Researcher: The target is an RNA-directed DNA polymerase from Strongyloidea, possibly just one domain of it, and the binder is a 71-residue minibinder.

Target sequence: MKLKASKCEFARKEIKFLGFVLSKEGIRPNPEKTRAIDDYPTNRNPTDIKAFLGICSFFRRFVHNFAAIASPLTALTKKDAPFIWTAECEDAMRRLKEALTTAPILVAPTLGLPFVIETDSCGKAVAGVLKQEQDEHLKVIAYASRTLNVHESRYPAIELEALGVVFAVQKFRPYIDGAQCTVITDHAPLKALLHRKDLTGRLTKPGKANVVCDTLSRHPPQVNATQTGTNTESTIDLSSPDIIDSIKEEQNKTPWIASYKQAIENDEPNPYVRDYIILNGILYKLPEKVYQDPQIILPEDSDIKNTHQASA

Starting design: SYEEIMRKLREVMKRPRDEETRKELEEILKEAAKINDPEFFEDIFFFAYHFYFQEDPEELAELYEEFERLR

Folding the sequences together gives this model.
């Protein structure tokens, strides 16, 4: 008599499925598959790297910043790339193995509860984390990331952060469509952009979804600037604190700019300030389209671009 | 379309677990499998697990066996 091998398996409350282990706690990688990854030998050629990355990529939803971690290895698989095994490649392989063998259980989402998306962007990749508060704990539902192409890798920090939000929202749409969702980024400019209805319509599905961004600025972006009165455009490198302080001083001394900054800071009704945002004390003009750069507002008599444009 | 599949899926997930609902979910999963996008199919399948089959793993195993034949 086969006493119900299926009943014995159900008593364990776990199912191996598609390379994963499913349980009431959630989903985790099958340990037999992650053991194969941990045992993978040192790569000798691009074919070995492609095989290793292929296996790892199957479990990318369990790895925070997968695309950024894998970047040194991915670079070796590009056409005509010389095969040079560096310390960075060795570290990437080690970090991938560690991430997958220590992967957390991804919990099931609860219908009707709000979601949180946290985004992160760098020069190599964009990443998102889908979370939900369950039983007073913020739980991870999934990770997502992708590499940037050559054009994207040259975007200013604000555009990279916007790209990361768009990527994460689109990637997590199966979960968040029709639900409340808060997006947390590390860049303040996106908070204003995501609150504008015409821009929010591009970043979220129409309907009931809500998007709220909180950001922490790590670095001033290199940004476009427009000099009012002449409509002269230029590019300013905000890498130096001296440039930032000079821009703030010029803006604060210019009455109409200072008035706009005050109206924005005090949330005063003014029909023209909705096209502007303050970042690190600097007034920017928001673009008409989300893929365009915000522009620093310079006074008509500003000479900052003449004094500071000779950046390295 | 991806949007139509996701709309159908969420609509089904709000209903009681009965045979009619299971049949509709199976059709949605078949539609997803036909798109020839393994990542999308995986997302839809995990979505179905999370919202419908989490307490009934034997039903998921039966569906998996059926969809193995489609892949």
């Amino acid at each position: 008599m086969k006493l119900k091998a299926s009943k014995c398996e159900f008593a364990r409350k776990e199912i191996k499925f598609l390379g994963f282990v499913l349980s009431k706690e959630g989903i985790r990688p099958n340990p037999e598959k992650t053991r194969a990854i941990d045992d993978y030998p040192t790569n000798r050629n691009p074919t070995d790297i492609k095989a290793f990355l292929g296996i790892c990529s199957f479990f990318r939803r369990f790895v925070h910043n997968f695309a950024a971690i894998a970047s040194p290895l991915t670079a070796l698989t590009k056409k005509d790339a010389p095969f040079i095994w560096t310390a960075e490649c060795e570290d990437a392989m080690r970090r991938l193995k560690e991430a997958l063998t220590t992967a957390p259980i991804l919990v099931a989402p609860t219908l009707g509860l709000p979601f949180v998306i946290e985004t992160d962007s760098c020069g190599k990749a964009v990443a998102g984390v889908l979370k939900q508060e369950q039983d007073e704990h913020l739980k991870v539902i999934a990770y997502a990331s992708r590499t940037l192409n050559v054009h994207e890798s040259r975007y200013p920090a604000i555009e990279l952060e916007a790209l990361g939000v768009v990527f994460a929202v689109q990637k997590f749409r199966p979960y968040i469509d029709g639900a409340q969702c808060t997006v947390i980024t590390d860049h303040a400019p996106l908070k204003a952009l995501l609150h504008r209805k015409d821009l929010t319509g591009r970043l979220t599905k129409p309907g009931k979804a809500n998007v709220v961004c909180d950001t922490l600025s790590r670095h001033p972006p290199q940004v476009n600037a427009t000099q009012t009165g002449t409509n002269t455009e230029s590019t300013i490198d905000l890498s130096s604190p001296d440039i930032i302080d000079s821009i703030k001083e010029e803006q604060n001394k210019t009455p109409w700019i200072a008035s706009y900054k005050q109206a924005i800071e005090n949330d005063e009704p003014n029909p023209y300030v909705r096209d502007y945002i303050i970042l690190n004390g600097i007034l920017y003009k928001l673009p008409e389209k989300v893929y365009q750069d915000p522009q620093i507002i310079l006074p008509e008599d500003s000479d900052i671009k003449n004094t500071h444009q000779a950046s390295a | 379309s991806y949007e139509e599949i996701m709309r159908k899926l969420r609509e089904v997930m709000k209903r009681p677990r009965d045979e009619e609902t299971r049949k509709e979910l199976e059709e949605i999963l078949k539609e997803a499998a036909k798109i020839n996008d393994p990542e999308f199919f995986e997302d839809i399948f995990f979505f179905a697990y999370h919202f419908y089959f989490q307490e009934d793993p034997e039903e998921l195993a039966e569906l998996y066996e059926e969809f193995e034949r489609l892949r």

How does this design sit on the target?

Modeller: The predictions cannot place it with confidence. All the structures here are computer models, and every effect on binding is predicted from them rather than measured. Each candidate is compared with the parent sequence, meaning the best design so far.

Researcher: What does E to N at position 3, in the binder's first helix, do?

Modeller: It is predicted to be harmless but no help. The substitution removes a negative charge, and N3 finds no consistent partner on the target. The parent sequence stays as it is.

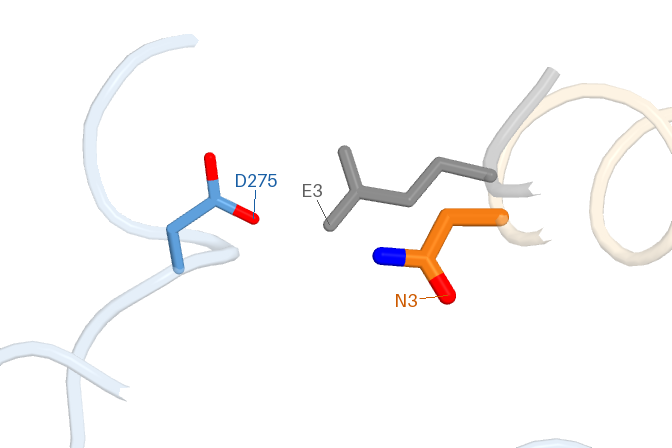
E to N at position 3 near target D275, with the old binder laid onto the new pose; close-ups show the old side chain gray, the new one orange and target residues blue. The close-ups each come from a single predicted structure, whose polar contacts are dashed; a bond that most other predictions lack is treated as absent in the text.

Researcher: What about M to V at position 13, in the first helix, with E to A at position 39, in the third?

Modeller: Predicted affinity is about the same, and neither is kept. Both side chains shrink, but with no reliable placement before or after, this says little about what either position needs.

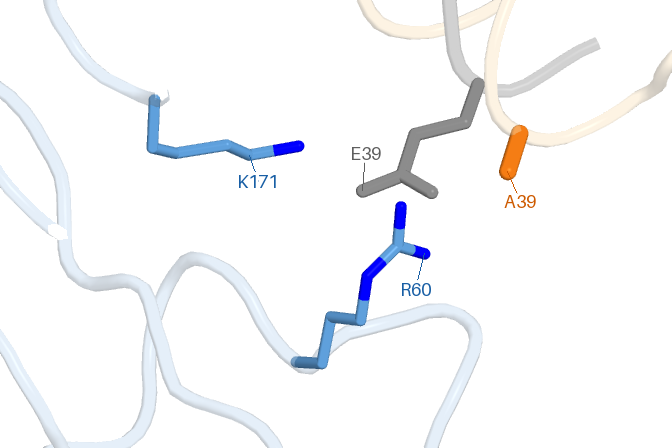
E to A at position 39, with target R60 and K171.

Researcher: And M to F at position 6 with F to L at position 51?

Modeller: That pair is predicted to improve binding, and both enter the parent sequence. The binder now has a defined position: its F6, in the first helix, rests against target R173 and P174, while its L51, in the third, meets target L111. An aromatic ring suits a proline and the hydrocarbon stretch of an arginine, and two leucines make a natural nonpolar pair. Either substitution could be responsible.

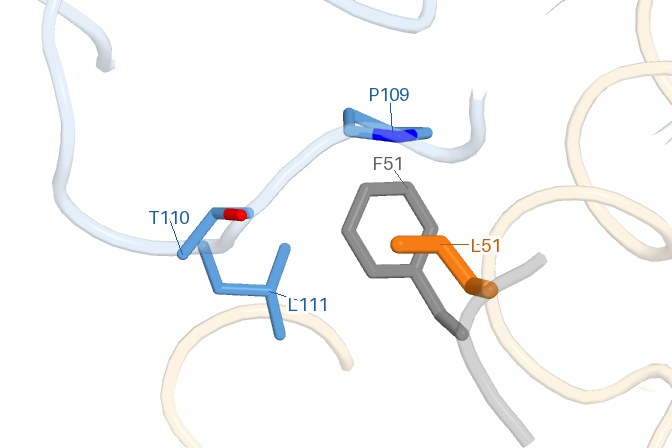
F to L at position 51, with target P109, T110 and L111.

Researcher: How does R to N at position 10 fare?

Modeller: Predicted affinity is lower, so R10 stays. In the first helix, it lies against target D177 and forms a salt bridge with it, though it is also near the like charge of target R173. With the shorter, neutral asparagine, the placement becomes uncertain. I infer that the bridge is worth more than the repulsion costs.

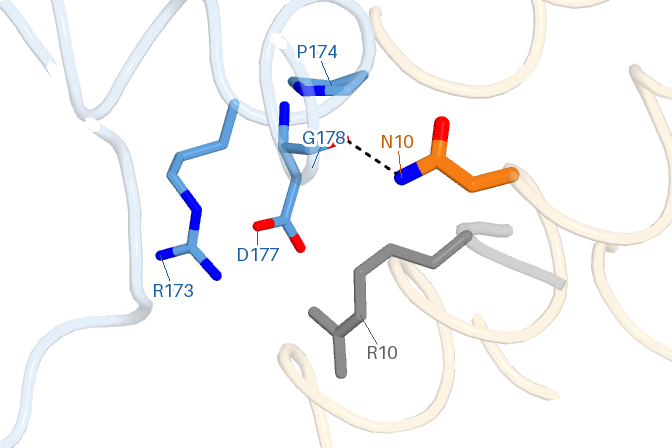
R to N at position 10, with target R173, P174, D177 and G178.

Researcher: Suppose we take E to Y at position 39 and A to Y at position 61.

Modeller: This candidate is far inferior by the score and is dropped. Binder E39 forms salt bridges with target R60 and K171, which tyrosine cannot do, while binder A61, in the fourth helix, has no regular partner. The candidate has no dependable pose. Losing the acid is a plausible cause, but the added bulk at 61 may matter too.

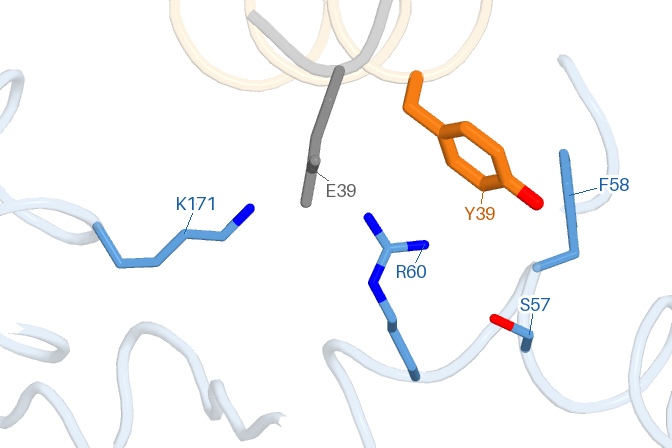
E to Y at position 39, with target S57, F58, R60 and K171.

Researcher: What happens with M to Q at position 13 and E to R at position 39?

Modeller: Together they are predicted to impair binding, and the parent sequence stands. Binder M13 loses its nonpolar character where it meets target L111, and R39 brings positive charge to a position that faces target R60 and K171. Either could explain why the pose is again unresolved. Changes at these positions made no difference in the starting design, perhaps because it had no settled interface to lose.

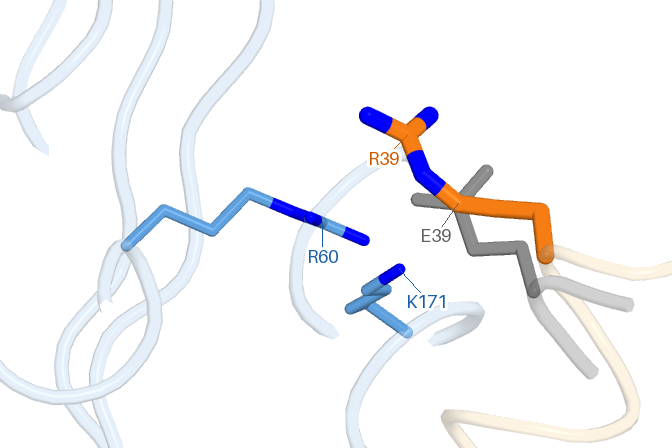
E to R at position 39 beside target R60 and K171, with the variant laid onto the earlier design's pose.

Researcher: Take F to W at position 6 with E to Q at position 65.

Modeller: The combination is predicted to be harmful, so neither is retained. Binder F6 fits against target R173 and P174, whereas E65, in the fourth helix, has no lasting contact. The candidate cannot be placed reliably. Tryptophan may be too large for that spot, though the lost charge at 65 is not ruled out.

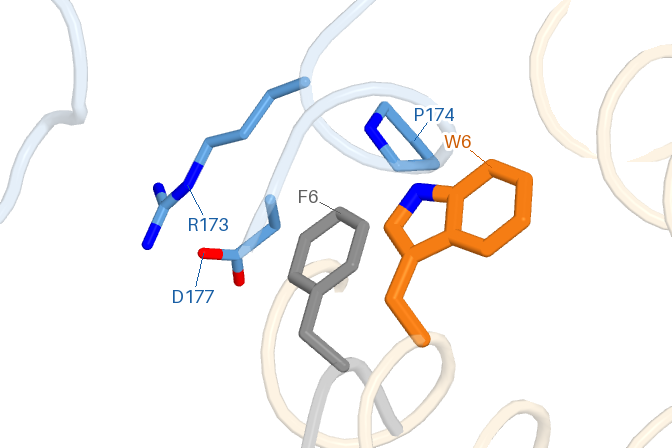
F to W at position 6, with target R173, P174 and D177.

Researcher: How about E to K at position 42 and F to Y at position 47, both in the third helix?

Modeller: Predicted affinity falls, and the pair is set aside. Binder E42 grazes target R60 and R61, and binder F47 leans on target P174 and Y175. With both replaced, the pose is uncertain. Lysine could be repelled by the arginines, or the new hydroxyl could be awkward to bury.

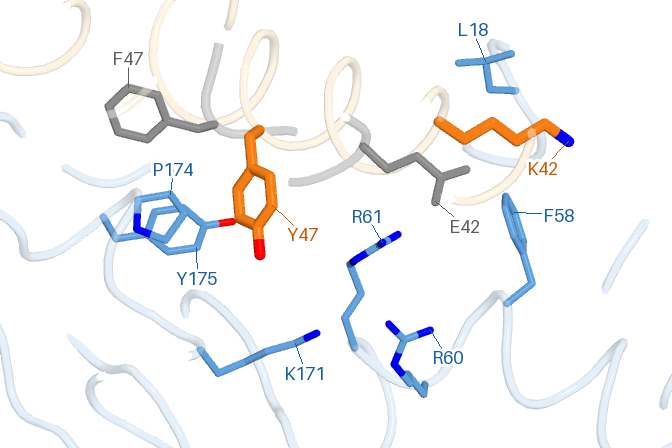
F to Y at position 47 and E to K at position 42, with target L18, F58, R60, R61, K171, P174 and Y175.

Researcher: What does F to G at position 53 do?

Modeller: It is predicted to improve binding greatly and joins the parent sequence. F53, in the binder's third helix, lies against target I15 and L22. Glycine only brushes L22, and the binder shifts its position. Lost contact does not itself explain a gain, but the ring may have been holding the binder away from a better fit.

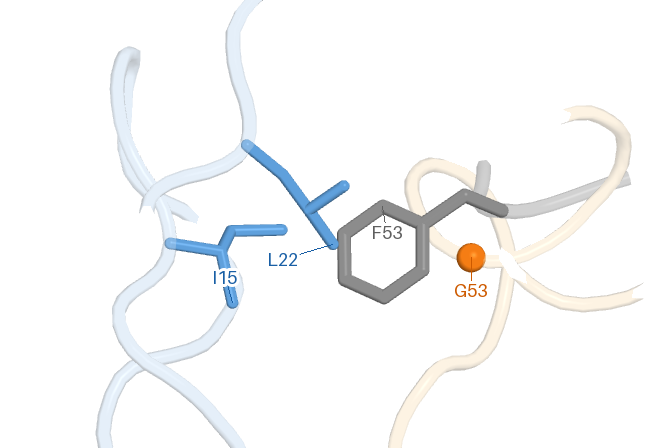
F to G at position 53, with target I15 and L22.

Researcher: And F to L at position 47 with Y to A at position 49?

Modeller: Predicted affinity is much lower, so the parent sequence is unchanged. Binder L47 keeps the contacts with target P174 and Y175. Binder Y49 hydrogen-bonds to the backbone of target F17 and covers F17, F20, L22 and I27, while alanine reaches only F17 and L22.

The binder also moves. Its Q54 gains target A108, but its F6, M13 and E39 lose target R173, L111 and K171, respectively. That wider rearrangement may be the cost, and I cannot assign it to either substitution.

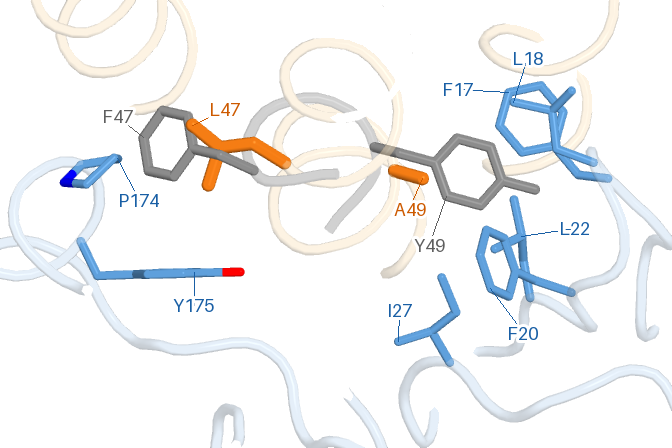
Y to A at position 49 and F to L at position 47, with target F17, L18, F20, L22, I27, P174 and Y175.

Researcher: What about E to Q at position 42 with E to D at position 65?

Modeller: These are predicted to impair binding severely and are not kept. Binder E42 now has a backbone hydrogen bond to target R61, whereas Q42 sits against target F58. Binder D65 touches target K4, where E65 has no partner. In the shifted pose, binder Q54 reaches target A108, but F6 and R10 leave target R173, and E39 loses its bridge to target K171. The acid at 42 may help orient the binder, although it is not tested alone.

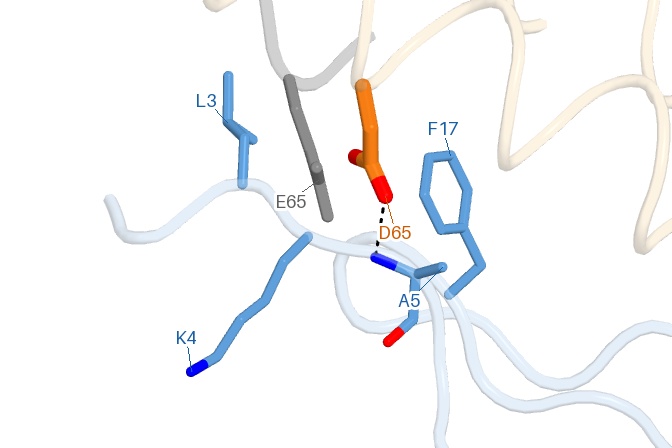
E to D at position 65 with target L3, K4, A5 and F17, the old binder laid onto the new pose.

Researcher: Consider Y to W at position 49 and Y to M at position 64.

Modeller: By the score, that is far inferior, and it is discarded. Despite its size, binder W49 touches only target F17 and L22 and lacks tyrosine's hydrogen bond. Position 64, in the fourth helix, trades target L18 for F17.

As the pose changes, binder H50 bonds to the backbone of target I141, L51 meets target Y175, and E58 meets target I15. However, binder F6 and R10 leave target R173, and M13 leaves target L111. The new contacts apparently do not make up for the lost ones.

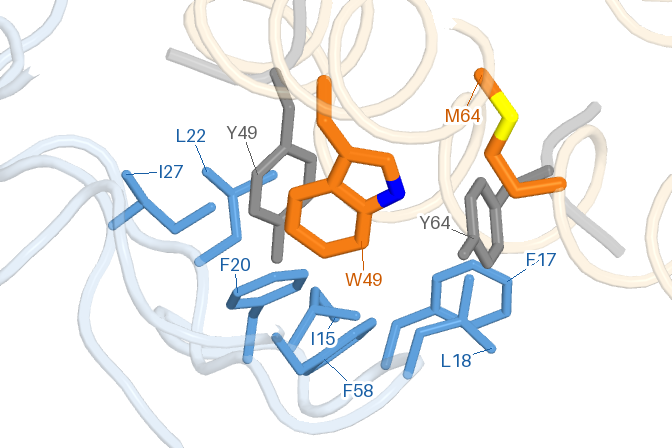
Y to W at position 49 and Y to M at position 64, with target I15, F17, L18, F20, L22, I27 and F58.

Researcher: What if F to L at position 47 comes with H to Q at position 50?

Modeller: Predicted affinity is higher, and both are carried forward. Binder L47 still rests on target P174 and Y175. Binder H50 contacts target I27, L106 through P109, and I141, with hydrogen bonds to Y175 and the backbones of L106 and V107.

Q50 keeps the bonds to Y175 and V107, swaps the L106 backbone for that of I141, and lies against A108, P109 and Y175. Binder F46 also gains target L106. A flexible amide that both donates and accepts hydrogen bonds may suit this pocket, though the pair shares the credit.

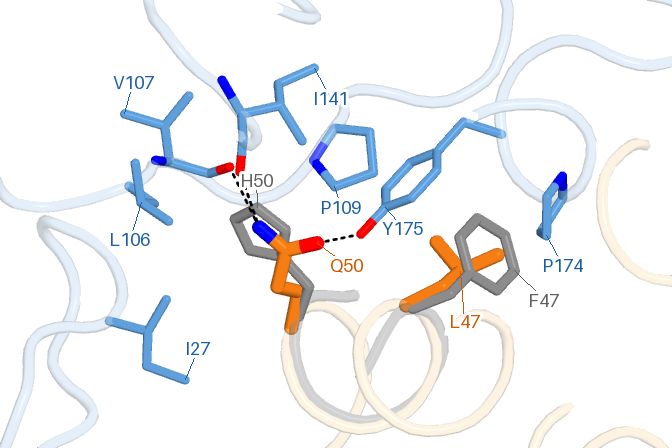
H to Q at position 50 and F to L at position 47, with target I27, L106, V107, P109, I141, P174 and Y175.

Researcher: And Y to A at position 49 with L to V at position 63?

Modeller: They are predicted to be helpful, and both are kept. Binder A49 gives up tyrosine's hydrogen bond and broad coverage, touching only target F17. Position 63, in the fourth helix, has no stable target contact either way. Meanwhile, binder F45 gains target F17 and L47 gains target P109, so the smaller residue may let its neighbours settle closer.

L47 with A49 fares badly in the earlier candidate, which has H50 and L63. Their effect therefore seems to depend on the surrounding sequence.

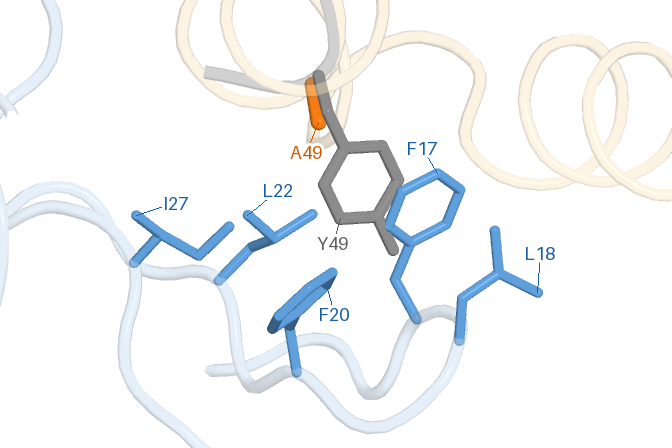
Y to A at position 49, with target F17, L18, F20, L22 and I27.

Researcher: Which design is best overall?

Modeller: That last candidate, which carries F6, L47, A49, Q50, L51, G53 and V63. Its predicted affinity is far higher than the starting design's, and its interface is modelled with confidence.

Final design: SYEEIFRKLREVMKRPRDEETRKELEEILKEAAKINDPEFFEDIFFLAAQLYGQEDPEELAEVYEEFERLR

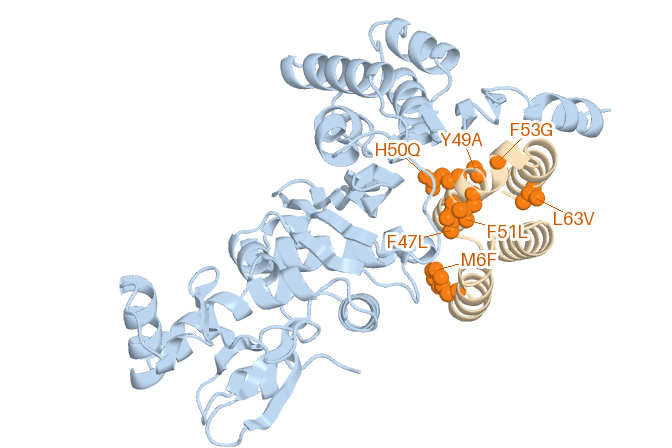
The whole final complex, with the target pale blue, the binder pale orange and side chains that differ from the start as orange spheres.

Researcher: So what does this target want from a binder?

Modeller: The predictions favor a largely nonpolar core. Binder F6, L9, I44 and L47 gather around target P174, F46 meets target F20, I27, R61, F62 and L106, and M13 and L51 cover target L111 and P109. Binder F45, A49, P57, L60, A61 and Y64 line target F17 and L18. Within this surface, glutamine at binder position 50 supplies hydrogen bonds to target Y175 and the backbones of V107 and I141.

They also favor complementary charges: binder E3 with target R173, R10 with target D177, E39 with target K171, and D43 with target R61 and K171.

Glycine is favored over phenylalanine at binder position 53, and alanine suits 49 alongside Q50 and V63. Avoid shortening and neutralizing R10. On the weaker evidence of paired substitutions, also avoid losing the acids at 39 and 42, a polar residue at 13, tyrosine at 47, and tryptophan at 6 or 49.